The target is the Rho termination factor N-terminal domain-containing protein from Cellulosimicrobium cellulans.

Target sequence: MGIGMLRRHYPERNVAAFPHGVPDESWKVDQLRAFARAHNVDLKGATKKADILSALAAAKPDPVPFDPGEHEPAEVLEYLTGLDDTDADAHDAEVARVVEAERVGKNRAEVLELIEGTPAD

Starting minibinder: QNKKKKRIKRIMRYYRRYKRYMRFIKMILKLLKKSKKSGNKKEQKIGKRIYKKMVNKLIRLLKQQ

Every structure and binding effect described here is a computed prediction rather than a measurement.

The first candidate is R17G+I50V. Arg17, on the binder's first helix, hydrogen-bonds to the backbone of target Asp85, while Ile50, on its second helix, rests against target Leu77 and Glu78. This variant is predicted to lose a great deal of affinity, so the starting design remains the running best. Gly17 makes no lasting contact, and Val50 keeps Glu78 but loses Leu77, as do binder Met27 and Leu31. Poorer cover of that leucine and glycine's tendency to weaken helices could both contribute.

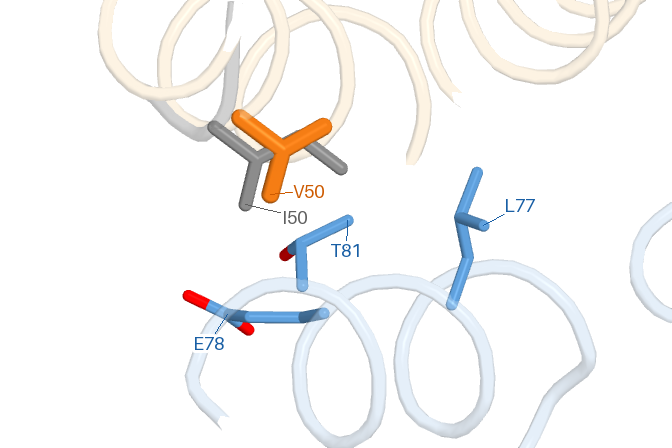
I50V beside target Leu77, Glu78 and Thr81, with the old side chain in gray, the new one in orange and target residues in blue. In every panel, a dashed line is a polar contact in that particular model; a bond that most other predictions lack is treated as absent in the text.

Y21D replaces a binder tyrosine that lies against target Asp85 and hydrogen-bonds to it. Following Y21D, the modelled complex is less stable, and the substitution is dropped. Asp21 puts one negative charge beside another, and binder Lys57 loses its hydrogen bond to the backbone of target Thr81. A new salt bridge from binder Arg20 to Asp85 apparently cannot compensate.

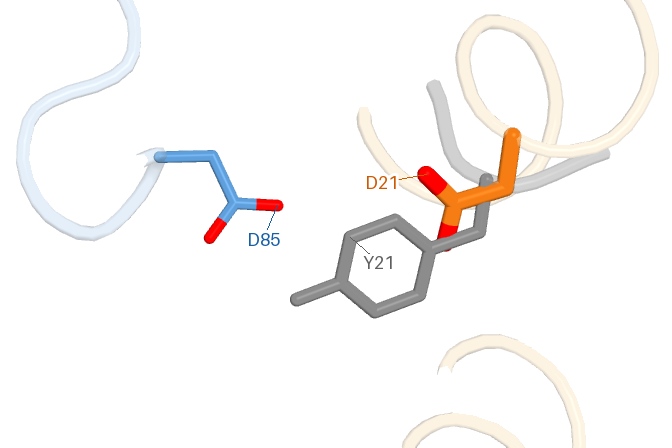
Y21D next to target Asp85.

R16I+K53Y alters both helices. Binder Arg16 leans on target Ala88 and forms salt bridges with Asp89 and Asp92, whereas binder Lys53 only grazes target Thr81 and Gly82. Under this variant, interaction with the target is expected to be disfavoured, and neither substitution is kept. Ile16 merely brushes Ala88, Tyr53 stays as marginal as the lysine, and binder Lys57 again loses its backbone hydrogen bond. The missing salt bridges are a plausible cause, though the pair leaves that unproven.

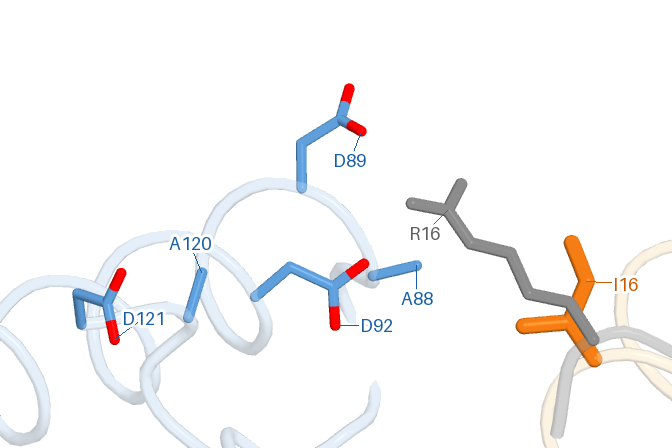
R16I with target Ala88, Asp89, Asp92 and Asp121.

In R20L+E43R, the outgoing binder Arg20 contacts target Ala88, hydrogen-bonds to His91 and pairs with Asp92. Binder Glu43 sits on target Ala74, near the like charge of Glu110. Judged against the running best, the variant's predicted hold is looser, and it is set aside. Arg43 gains a salt bridge to target Glu72, but Leu20 scarcely reaches His91 or Asp92, and binder Arg16, Tyr21 and Phe24 also shed contacts. The new charge pair seems too little to offset those losses.

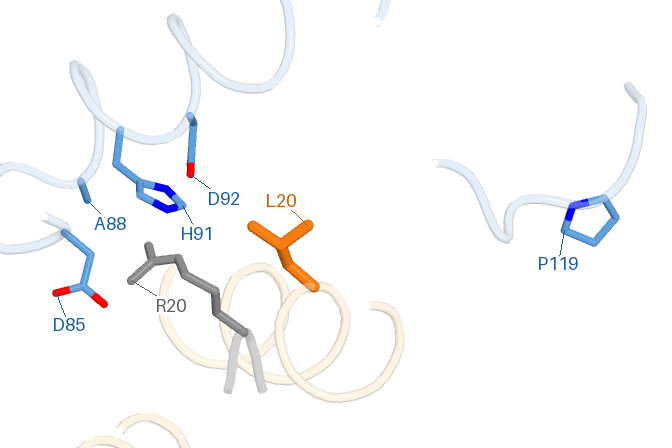
R20L facing target Ala88, His91 and Asp92.

K42R exchanges a binder lysine that forms a salt bridge with target Glu75. The variant is predicted to keep roughly the affinity of the running best, which stays in place. Arg42 makes the same bridge, so the two positive side chains appear interchangeable here.

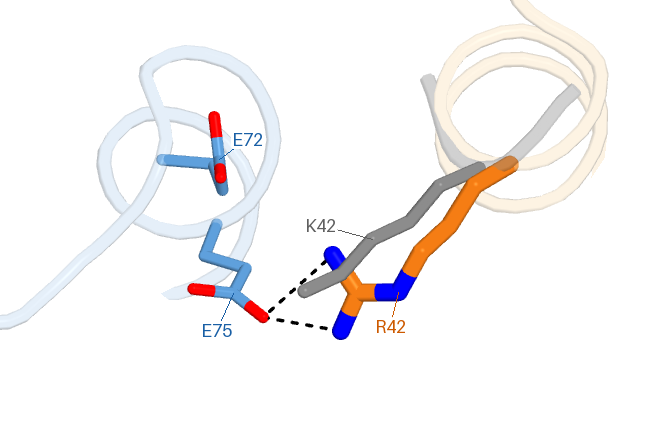
K42R near target Glu72 and Glu75, with the old binder overlaid on the new pose.

R20E changes only the binder arginine that engages target Ala88, His91 and Asp92. After this substitution, the computed complex is less stable, and Arg20 stays. Glu20 still touches His91, but the hydrogen bond is gone and a negative charge now faces Asp92. Together with the leucine variant, this suggests that position 20 needs arginine's charge and hydrogen bonding as well as its bulk.

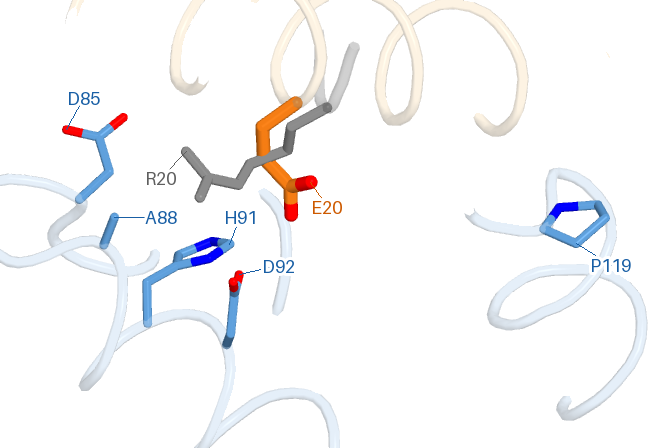
R20E among target Asp85, Ala88, His91 and Asp92.

R17H+Y21N replaces two binder residues that hydrogen-bond to target Asp85, with Arg17 reaching its backbone. Interaction is predicted to be strongly disfavoured, and the pair is discarded. His17 preserves the backbone bond and settles against Asp85, but Asn21 hardly meets it, and binder Lys57 loses its bond to target Thr81. As with Asp21, a short side chain may be unable to stand in for tyrosine, although the lost charge at position 17 could matter too.

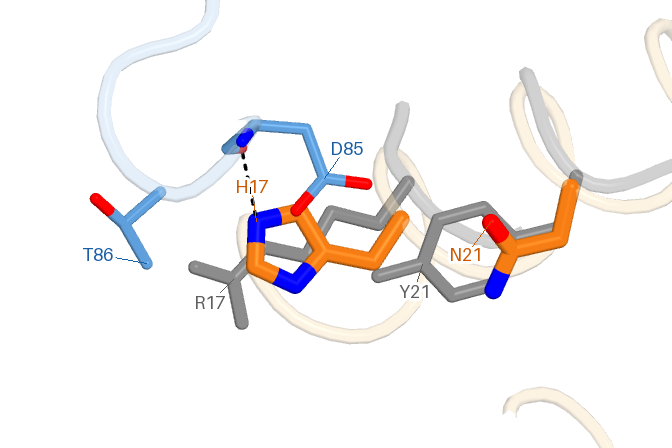
R17H+Y21N around target Asp85 and Thr86.

R23F+F24Y changes neighbours on the binder's first helix. Arg23 only skims target Gly117, while Phe24 nestles among target Leu77, Leu80, Thr81 and His91. Compared with the running best, this variant has a firmer predicted hold, and it becomes the new running best. Phe23 lies against Gly117, and Tyr24 keeps the old ring's contacts while adding a hydrogen bond to His91. Glycine leaves backbone exposed for a flat ring to cover, and histidine offers a hydroxyl a polar partner, so either substitution could be helping.

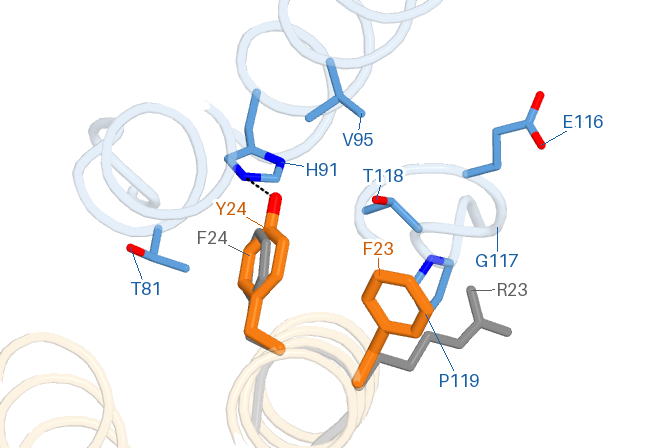
R23F+F24Y with target Thr81, His91 and the loop from Glu116 to Pro119.

On that background, M27A shortens a binder methionine that touches target Leu77 and Leu114. The variant is predicted to gain affinity, and it is carried forward. Ala27 still reaches both leucines, binder Phe23 extends its contacts to target Ile115 and Glu116, and binder Glu43 gains a hydrogen bond to the backbone of target Ala74. The smaller side chain probably lets the surrounding surfaces fit together more closely.

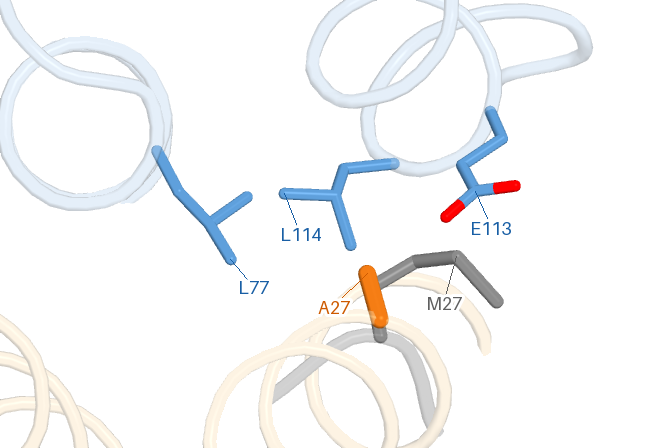
M27A beside target Leu77, Glu113 and Leu114.

Next comes E43S+N56R. Binder Glu43 now touches target Pro73 and Ala74, bonding to the latter's backbone close to the negative Glu72, while binder Asn56 has no consistent partner. With both substitutions, the modelled complex is about equally stable, and the running best is unchanged. Ser43 makes only glancing contact with Ala74, and Arg56 finds no partner either. Losing the glutamate's contacts may be balanced by relief from charge repulsion.

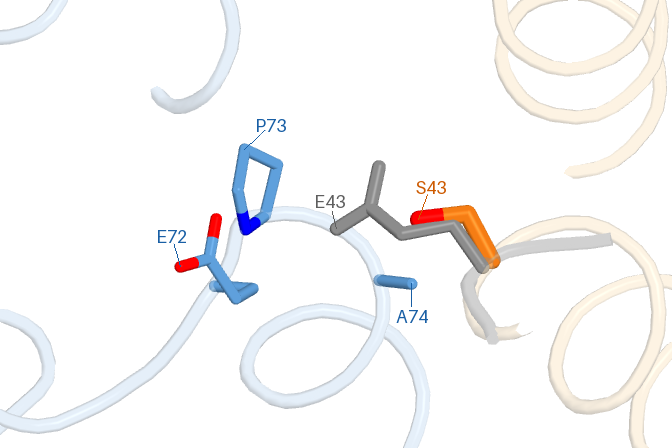
E43S alongside target Glu72, Pro73 and Ala74.

R17E+I46T replaces binder Arg17, which now forms a salt bridge with target Asp85, and binder Ile46, which rests on target Ala74 and Glu78. Under this variant, binding is computed to be disfavoured, so neither is adopted. Thr46 keeps both neighbours, but Glu17 has little contact with Asp85, and binder Arg16 loses its bridge to target Asp92. Reversing a charge beside this acidic patch may be costly, as may the smaller, more polar side chain at position 46.

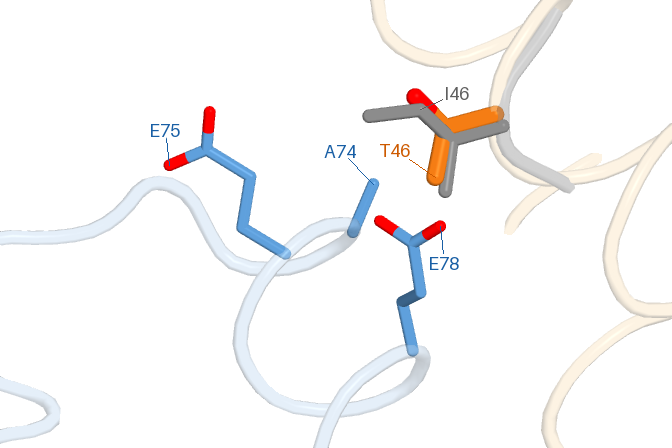
I46T against target Ala74, Glu75 and Glu78.

Y24F+K30W removes the hydroxyl through which binder Tyr24 bonds to target His91, and replaces binder Lys30, which lies along target Leu114. The predicted grip is looser than that of the running best, and the candidate is dropped. Phe24 retains the ring's packing without the hydrogen bond, and Trp30 still meets Leu114. Binder Lys19 and Phe23 lose touch with target Pro119 and Thr118, respectively. This fits a useful role for the hydroxyl, but the bulky tryptophan could also be responsible.

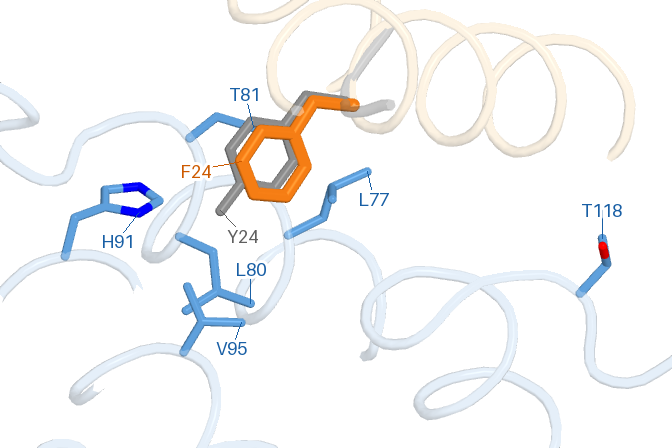
Y24F surrounded by target Leu77, Leu80, Thr81 and His91.

K30N+I50M changes the same binder lysine on target Leu114, together with the isoleucine covering target Leu77 and Glu78. The variant is expected to lose affinity and is not kept. Asn30 has no stable contact, while Met50 keeps both of isoleucine's partners. The contacts with target Thr118 and Pro119 disappear, just as they did with Trp30. Lys30 may therefore help seat the first helix, though methionine's flexibility could carry its own cost.

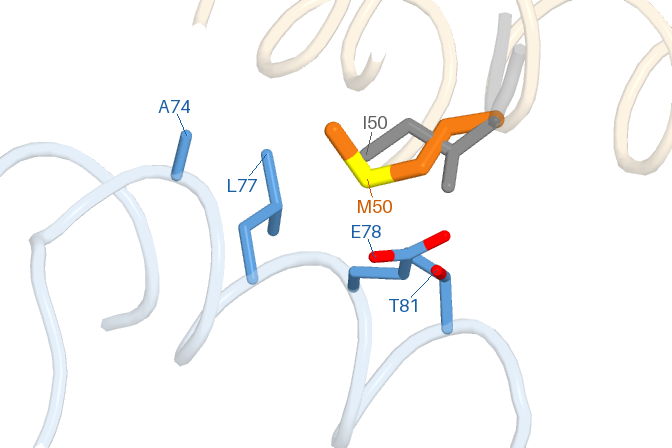
I50M with target Ala74, Leu77, Glu78 and Thr81.

I28M+I50V swaps two binder isoleucines that touch target Leu77, with Ile50 also meeting Glu78. Following these substitutions, the predicted complex is far less stable, and both isoleucines stay. Met28 holds on to Leu77, but Val50 trades it for target Thr81, and binder Arg20 loses its bridge to target Asp92. Both candidates containing Val50 give up its Leu77 contact and fare much worse, which hints that valine is too short, although it is never tested alone.

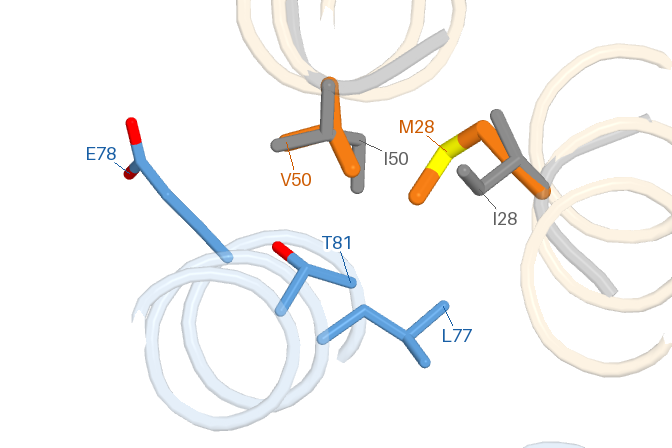
I28M+I50V near target Leu77, Glu78 and Thr81, with the old binder overlaid on the new pose.

K42T removes a binder lysine that now pairs with both Glu72 and Glu75 on the target. Interaction is predicted to be essentially unaffected, and the running best stands. Thr42 makes no lasting contact, while binder Glu43 loses both its backbone hydrogen bond and its closeness to Glu72. The salt bridges may be worth little overall, as is common when water competes for charged groups.

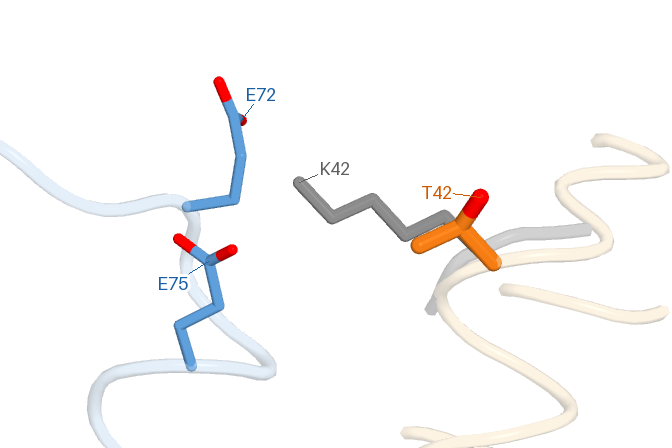
K42T opposite target Glu72 and Glu75.

E43K reverses the charge of the binder glutamate that sits on target Pro73 and Ala74, near Glu72. Set against the running best, the variant's modelled hold is looser, so Glu43 remains. Lys43 forms a salt bridge with target Glu110 but gives up the packing and the backbone hydrogen bond. Since the serine variant loses most of those without a clear penalty, the contacts do not fully explain this result.

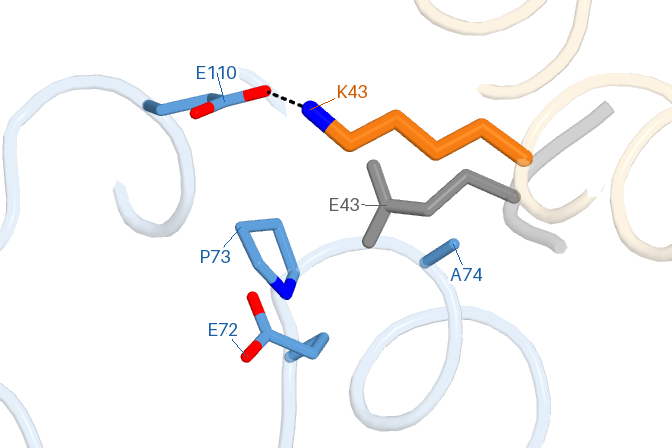
E43K with target Glu72, Pro73, Ala74 and Glu110.

R17Q+K42M neutralises two binder residues: Arg17, paired with target Asp85, and Lys42, paired with target Glu72 and Glu75. The variant is predicted to roughly match the affinity of the running best and does not replace it. Gln17 only brushes Asp85, Met42 rests on Glu72, and binder Tyr24 loses contact with target Leu77. Neither positive charge appears essential, so the earlier losses involving position 17 may reflect the particular replacements or their companion substitutions.

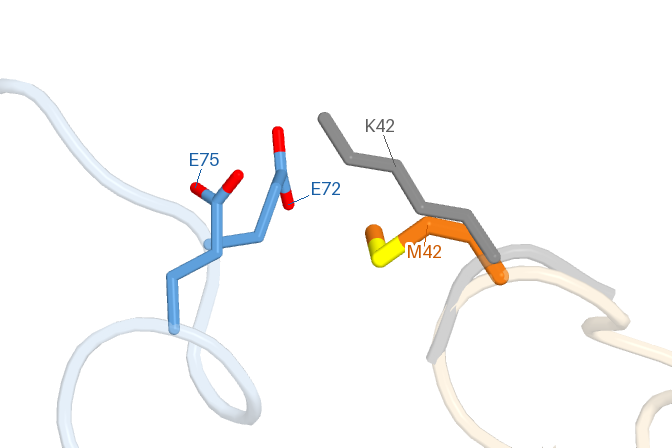
K42M beside target Glu72 and Glu75.

The best design overall carries R23F+F24Y+M27A. It is predicted to bind far better than the starting design, with a confidently modelled interface.

Final sequence: QNKKKKRIKRIMRYYRRYKRYMFYIKAILKLLKKSKKSGNKKEQKIGKRIYKKMVNKLIRLLKQQ

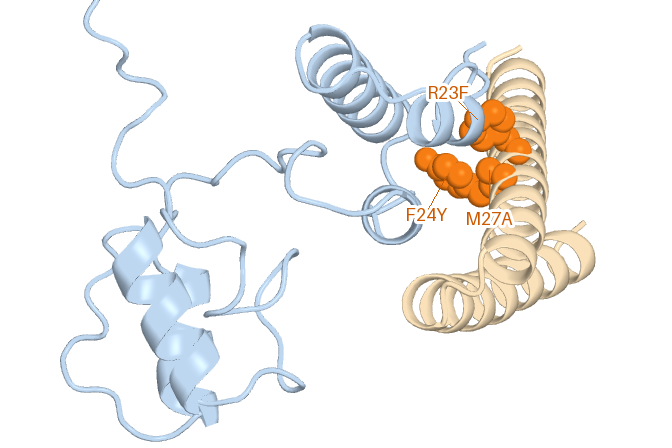
The whole final complex, with the target in pale blue, the binder in pale orange and the side chains of R23F+F24Y+M27A as orange spheres.

For this target, the predictions favour a closely fitted hydrophobic centre flanked by positive charge. Binder Tyr24, Ala27, Ile28, Leu31 and Ile50 gather around target Leu77. A small side chain is preferred at binder position 27, the only gain traced to a single substitution. Phe23 against the target's Gly117 loop and Tyr24 bonded to target His91 are favoured as a pair. Binder Ile50 and Lys30 look worth keeping, though that evidence also comes from paired substitutions.

At the target's acidic patch, the models favour binder Arg20 for His91 and Asp92, Tyr21 for Asp85, and probably Arg16 for Asp89 and Asp92. Binder position 42 accepts varied side chains despite its salt bridges, and Gln17, Ser43 and Arg56 are tolerated in the combinations tried. The predictions argue against acidic residues at binder positions 20 and 21 and a positive charge at 43. More tentatively, they also discourage glycine or glutamate at 17, and any shortening of position 50 that pulls it away from target Leu77.